The target is a toxin from Caulobacter, possibly a single domain of it, and the binder is an antibody Fv made of VH and VL.

Target sequence: MSHYELTPLARFDMREIWTYTVRQWGRRVADGYIRDLSTTLEKIAREPYVGVAAEWIEEDCRKYVFRSHVIFYTPMKEGVVVARILHQQMDAPSRLG

Starting design: VH: QVQLVQSGAEVKKPGSSVKVSCKASGGSIRKYLISWVRQAPGQGLEWMGGIIPLFDFTNYAQKFQGRVTITADESTSTAYMELSSLRSEDTAVYYCARWNLFLITPGSGNYNLYMIWGQGTTVTVSS VL: QSALTQPASVSASPGQSITISCTGTSSDGIDLDLVSWYQQHPGKAPKLLIFDVDLRISGVSHRFSGSKSGNTASLTISGLQAEDEADYYCSSPIGMFSVVFGTGTKVTVL

Predicted structure:
Amino acid sequence: MSHYELTPLARFDMREIWTYTVRQWGRRVADGYIRDLSTTLEKIAREPYVGVAAEWIEEDCRKYVFRSHVIFYTPMKEGVVVARILHQQMDAPSRLG
Amino acid sequence: QVQLVQSGAEVKKPGSSVKVSCKASGGSIRKYLISWVRQAPGQGLEWMGGIIPLFDFTNYAQKFQGRVTITADESTSTAYMELSSLRSEDTAVYYCARWNLFLITPGSGNYNLYMIWGQGTTVTVSS
Amino acid sequence: QSALTQPASVSASPGQSITISCTGTSSDGIDLDLVSWYQQHPGKAPKLLIFDVDLRISGVSHRFSGSKSGNTASLTISGLQAEDEADYYCSSPIGMFSVVFGTGTKVTVL
């Protein structure tokens, strides 16, 4: 049974994403984006190696692009731990086109 | 062991600038948030800003926006903070700190958010 | 003005327990689930004791504990000892990669 866990910082990242999206596009858009993001996290938990290696961050770290954000996570025995969810512009040096 | 070693004390005149260095000895600065925090005599800690070299990202506290510049040189594992247009109220001890941005669940110490502080650099602004 | 408020001072006798409060609200951008606590002796850099409310750094005495309730995070020092006399600060993120420190608390051991 695969699942994802959010670190306290990753939970904070999701709250900041929601807050920003509410300010720009309203609550309904923000709730939808977070719902779709959560669905993506569940997919990653079922297929932990779907992202690309990001070993320059940590040895077992992987990343997965979801729309405007990059999900940084580490595979675990039964799923993944999400370390951070950062805006794609922040990861520009390692972006794959 | 990683240590943050800062440049020595400075005495400056009002209107001038100061640039403090922070070298990560025995380690890297690339994937970390390197923060600058100051403390005026008898006062509390005040976050000034930080840099994440990996992301080429810099952020400043609004109070210091326009006067502070934070940079990094990854080849020497050194971060810099430059504060311009100095005033007497800028007299303080200036600290750098290296913060781990990627907390991972327990294994080989993943709950140990190692934050390393430099020894501090005293900057005195007087005429 | 700091968004995290602490009492200016707290004192107690050796062996007693003290609690230092750190109050902030999410409307100010504070996240009390990410509160850290620092100890600072005179002339020294701050030392991280606790992060994420209650996670103790390796090597920090179990006499130090953290908790959170409502809009307040707390640091408790049990079995107060002379070396606990220092300044204590809480901190929280207040936005992406931005941090605020609490107003600071001077602990005096009587």

Numbering is sequential along each chain, and residues without a VH or VL label belong to the target. The site spans a helix (Pro8 to Glu16), strands bearing Phe72, Thr74, Val81, Ala83, Arg84 and Leu86, and loops around Trp56 and Met90. At the start, VL covers the helix and reaches Met90, while VH meets the strands and loops. All structures and mutation effects here are computed predictions, not measurements.

If VH Leu54Val and VL Val53Ala were made, would binding suffer? No, it is predicted to improve, and both mutations are carried forward. The shorter VH Val54 still rests against Trp56, which neighbouring VH Phe55 now reaches too. VL position 53 has no lasting target contact before or after. Trimming VH position 54 may let the loop settle closer, though neither mutation is tested alone.

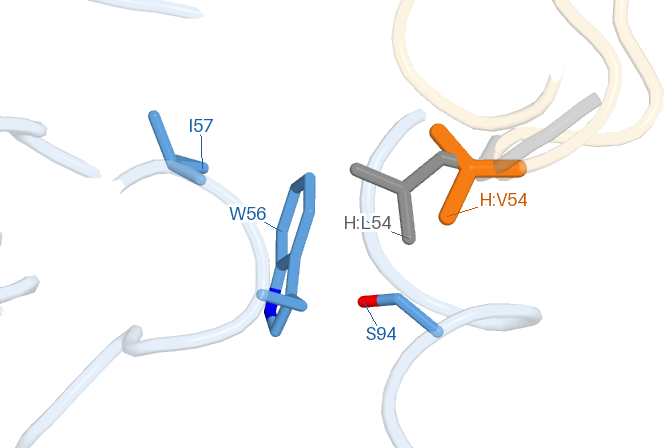
VH Leu54Val near Trp56 and Ile57, with the old side chain gray, the new one orange and target residues blue. In every panel, a dashed line is a polar contact in that particular model; the text follows the consensus of the predictions, so the two can differ.

Consider VH Leu101Gln with VL Leu34Phe. Does the pair raise, lower or preserve binding? It sharply lowers predicted binding relative to the best design so far, and no reliable complex emerges. VH Leu101 had a backbone hydrogen bond to Arg84, while VL Leu34 lay against Pro8, Leu9 and Phe12. A rigid ring may fit that helical patch poorly, but the glutamine could also be responsible.

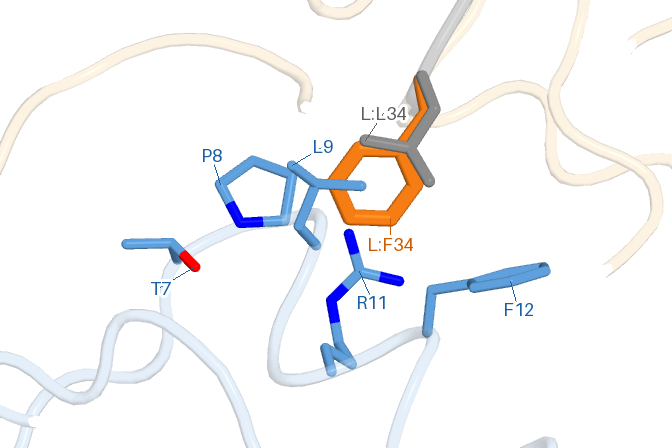
VL Leu34Phe laid onto the earlier design's pose, near Pro8, Leu9 and Phe12.

Should VH Phe55Met with VL Ile94Tyr be considered a gain-of-binding variant? No, a large loss is predicted. VH Phe55 spanned Trp56, Leu86, Met90 and Asp91, whereas methionine keeps only Met90. VL Tyr94 grazes Phe12 where isoleucine had no stable contact, and VL Met96 picks up Met90. These additions may not repay the lost coverage, or the tyrosine may disturb its own loop.

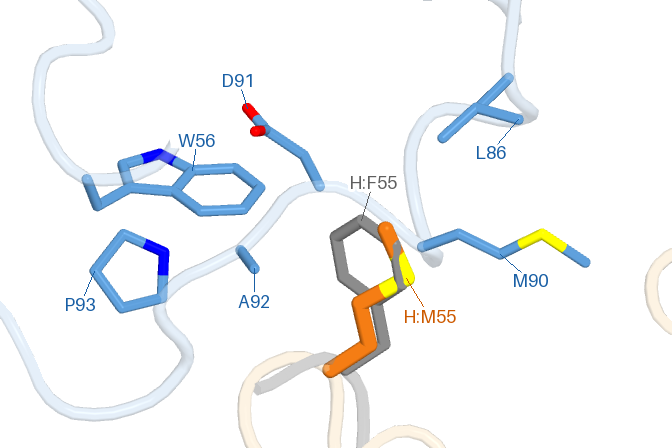
VH Phe55Met beside Trp56, Leu86, Met90 and Asp91.

Where does VH Phe57Pro with VL Gly95Trp stand relative to the best design so far? Far behind in predicted binding. VH Pro57 retains the Met90 contact. VL Gly95 only brushed Phe12 and Glu16; tryptophan leans on Glu16, and VL Met96 gains Met90, but VL Pro93 loses Phe12. Adding proline and removing glycine both restrict the backbone, so either loop may be strained.

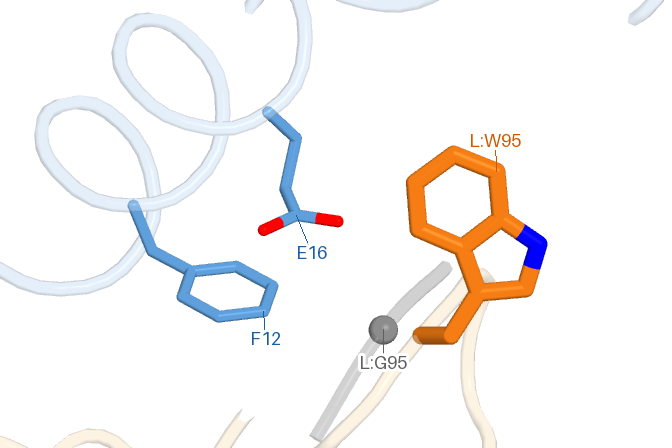
VL Gly95Trp beside Phe12 and Glu16.

Do VH Leu103Asn and VL Phe97Ser improve complementarity at the interface? No, predicted binding worsens. Serine gives up the hold VL Phe97 had on Leu86 and Met90, and asparagine loses a faint contact with Thr7. VH Trp99 gains Leu9 and VL Met96 gains Met90, while VL Asp52 leaves Pro8. Withdrawing a nonpolar side chain from two nonpolar partners is a plausible cost.

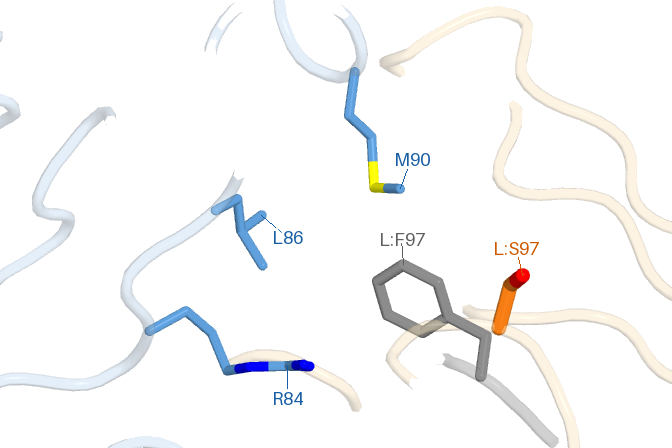
VL Phe97Ser near Arg84, Leu86 and Met90.

Do VH Phe102Leu and VL Leu34Tyr affect how the binder binds? They seem to: predicted binding falls steeply, and the binder finds no convincing placement. VH Phe102 sat among Ile57, Phe72, Arg84 and Leu86, a space leucine might underfill. VL position 34 again receives a ring that could crowd the helix. The two effects cannot be separated.

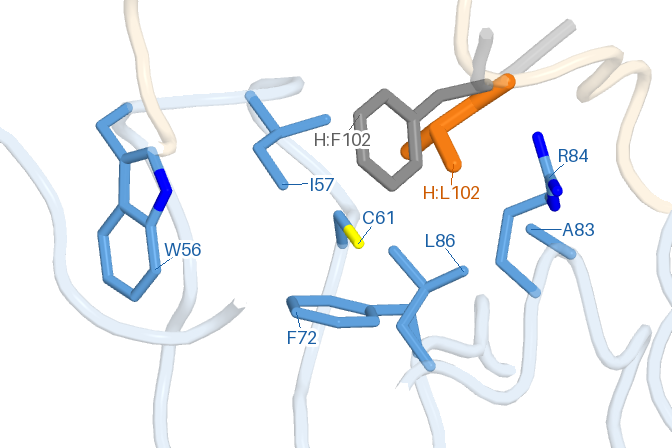
VH Phe102Leu among Ile57, Phe72, Arg84 and Leu86.

If VH Leu101Tyr and VL Asp33Glu were made, would binding suffer? Yes, it is expected to. VH Tyr101 keeps the backbone hydrogen bond to Arg84 and adds packing against Arg84 and Leu86. VH Phe55 gains Ile57 and Phe72, while VH Lys31 stops leaning on Ile57. VL Asp33 skimmed Pro8 and Arg11, and glutamate skims only Arg11. The contacts do not readily explain the decline.

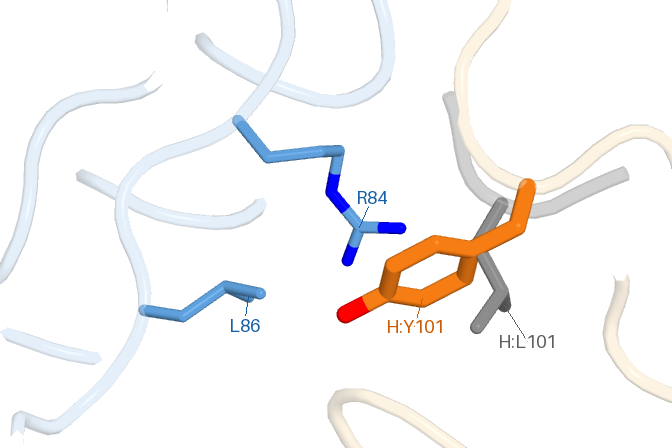
VH Leu101Tyr beside Arg84 and Leu86.

Consider VH Ile104Leu with VL Leu34Lys. What happens to binding? It is predicted to drop greatly, leaving no dependable arrangement of the complex. VH Ile104 nestled against Thr74, Val81 and Ala83, where leucine's different branching might fit less well. Lysine brings a positive charge to the nonpolar patch of Pro8, Leu9 and Phe12, close to Arg11, which seems the harsher change.

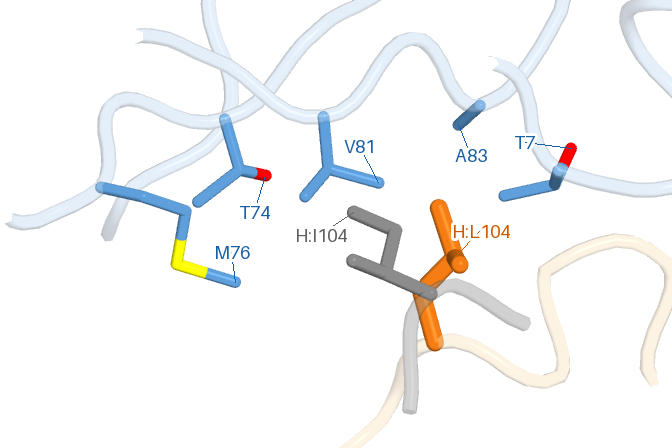
VH Ile104Leu laid onto the earlier design's pose, near Thr74, Val81 and Ala83.

Is VH Phe55Gln with VL Ile30Phe a gain-of-binding variant? No, it loses heavily in predicted binding. VH Gln55 touches Met90 and hydrogen-bonds to its backbone, but gives up Trp56, Leu86 and Asp91. VL Phe30 loses isoleucine's light touch on Arg15. The new hydrogen bond does not rescue this pair, though the damage could come from either chain.

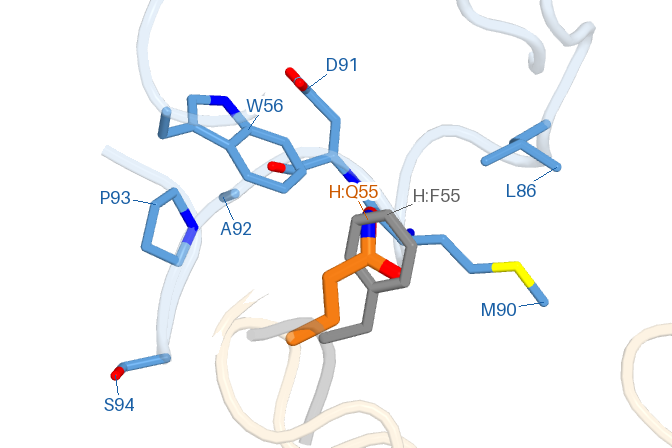
VH Phe55Gln near Trp56, Leu86, Met90 and Asp91.

How does VH Phe57Leu with VL Asp33Glu compare with the best design so far? It is predicted to fall behind. VH Leu57 still meets Met90, and VL Glu33 turns a glancing contact with Arg11 into a salt bridge. However, VH Phe55 loses Asp91 and VL Phe97 loses Leu86. An exposed salt bridge may be worth less than that packing. Both variants carrying VL Asp33Glu have declined, each with a different partner mutation.

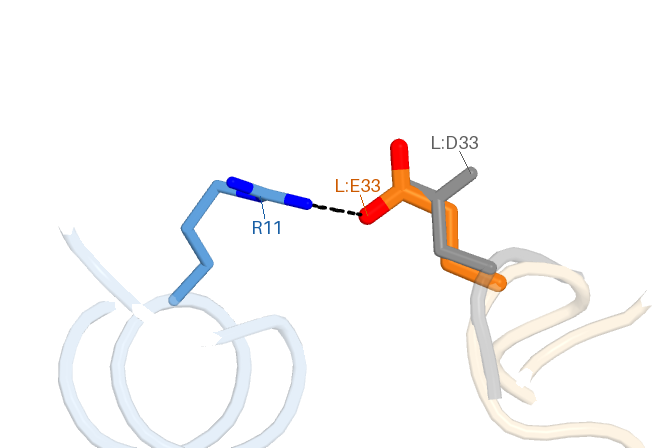
VL Asp33Glu beside Arg11.

Do VH Phe57Val and VH Leu101Glu improve complementarity? No, modelled binding is far worse, with no trustworthy fit to the target. Valine offers Met90 less surface than phenylalanine did. Glutamate might seem to suit Arg84, but VH Leu101 bonded to that residue through its backbone, so a charged side chain need not help and could be costly to bury.

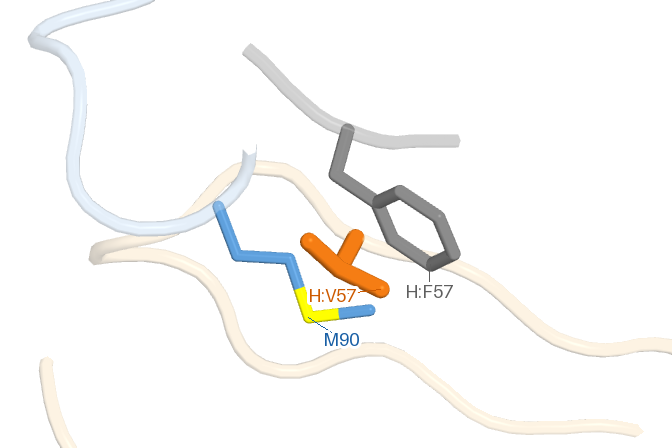
VH Phe57Val beside Met90.

Do VH Phe55Ser and VL Phe97Leu affect binding? They don't appear to: the prediction is about level, and neither is kept. VH Ser55 trades the ring's broad reach for contact with Met90 and a hydrogen bond to its backbone. VL Leu97 leaves Leu86 and only grazes Met90. VH Ile52, VH Val54 and VH Phe57 gain Met90, Ala92 and Gln89 respectively, while VH Ile104 loses Val81 and VL Asp52 loses Pro8. Serine may be small enough to let its neighbours close in and compensate, so neither ring is indispensable.

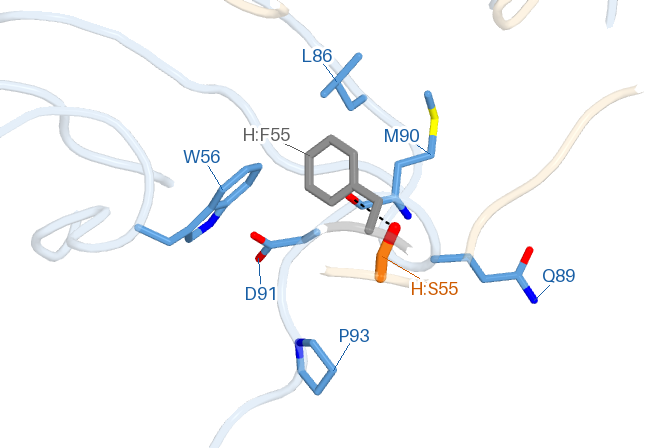
VH Phe55Ser near Trp56, Leu86, Gln89 and Met90.

If VH Ile104Val and VL Gly29Val were made, would binding suffer? No, it is predicted to hold roughly steady, and the best design so far stays in place. VH Val104 keeps Thr74, Val81 and Ala83, perhaps because it branches near the backbone as isoleucine does. VL Val29 loses only the glycine's marginal contacts with Phe12 and Arg15.

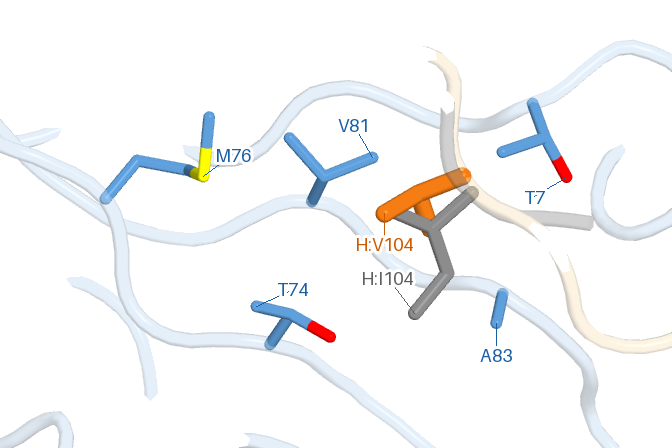
VH Ile104Val against Thr74, Val81 and Ala83.

Consider VH Leu103Arg with VL Leu34Val. Does the pair raise, lower or preserve binding? It raises predicted binding, and both mutations join the best design so far. VH Leu103 only brushed Thr7, whereas arginine lies against Leu9, plausibly through its long hydrocarbon stem. VL Val34 keeps Pro8, Leu9 and Phe12 with less bulk, and VL Met96 gains Met90. The helix may sit more snugly, but neither mutation can take sole credit.

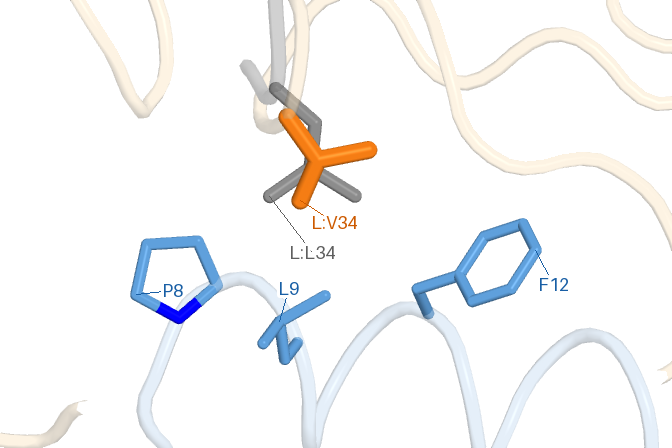
VL Leu34Val against Pro8, Leu9 and Phe12.

Should VL Val34Tyr with VL Met96Tyr count as a gain-of-binding variant? No, predicted binding falls far below the best design so far. VL Tyr34 contacts Pro8 and Phe12 and hydrogen-bonds to their backbones, but loses Leu9, and the salt bridge from VL Asp33 to Arg11 disappears. VL Tyr96 adds Leu86 to Met90, and VL Phe97 gains Arg84. Despite these additions, the larger side chains may push the helix out of its preferred position.

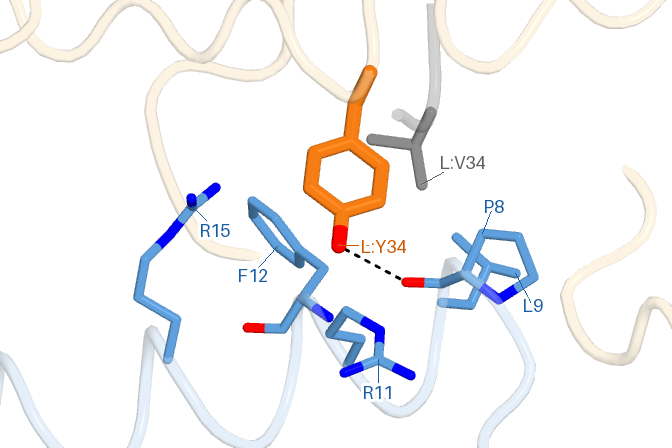
VL Val34Tyr near Pro8, Leu9, Arg11 and Phe12.

Where does VH Arg30Met with VL Val34Met stand against the best design so far? Behind it in predicted binding. VH Arg30 skimmed Trp56 and Arg95, and methionine skims only Arg95. VL Met34 keeps the same helix partners, but VL Met96 shifts from Met90 to Phe12 and Glu16, and VL Phe97 loses Leu86. The longer side chain at VL position 34 may alter how VL sits.

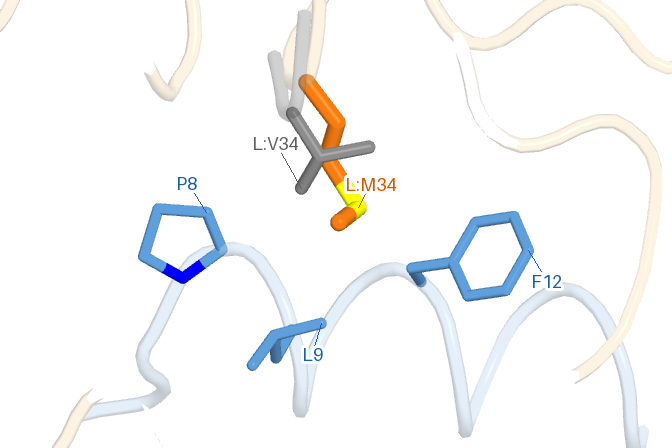
VL Val34Met against Pro8, Leu9 and Phe12.

The best design overall carries VH Leu54Val, VH Leu103Arg, VL Val53Ala and VL Leu34Val. It is predicted to bind better than the start, with moderate confidence in its interface.

Final design: VH: QVQLVQSGAEVKKPGSSVKVSCKASGGSIRKYLISWVRQAPGQGLEWMGGIIPVFDFTNYAQKFQGRVTITADESTSTAYMELSSLRSEDTAVYYCARWNLFRITPGSGNYNLYMIWGQGTTVTVSS VL: QSALTQPASVSASPGQSITISCTGTSSDGIDLDVVSWYQQHPGKAPKLLIFDADLRISGVSHRFSGSKSGNTASLTISGLQAEDEADYYCSSPIGMFSVVFGTGTKVTVL

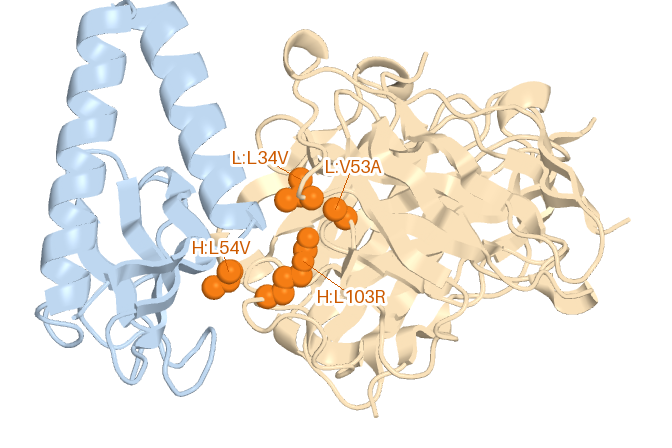
The final complex, with the target pale blue, the binder pale orange and the changed side chains as orange spheres.

What does this target want from a binder? On the helix, the predictions favor a compact nonpolar side chain at VL position 34, with VH Arg103 alongside Leu9 and with VL Asp31 and VL Asp33 pairing with the arginines. On the strands, they favor keeping VH Phe102, the backbone hydrogen bond from VH Leu101, and isoleucine or valine at VH position 104. The loops are served by VH Lys31 pairing with Glu58, VH Val54 against Trp56, and nonpolar cover for Met90 from VH Phe55, VH Phe57, VL Met96 and VL Phe97, although VH Ser55 with VL Leu97 does about as well.

Because every variant pairs two mutations, the cautions are inferences. The predictions disfavor aromatic, long or charged side chains at VL position 34, glutamate at VL position 33, replacing VH Leu101 or VH Phe57, and adding large rings at VL positions 94 to 96. They favor a close fit over simply adding hydrogen bonds or salt bridges.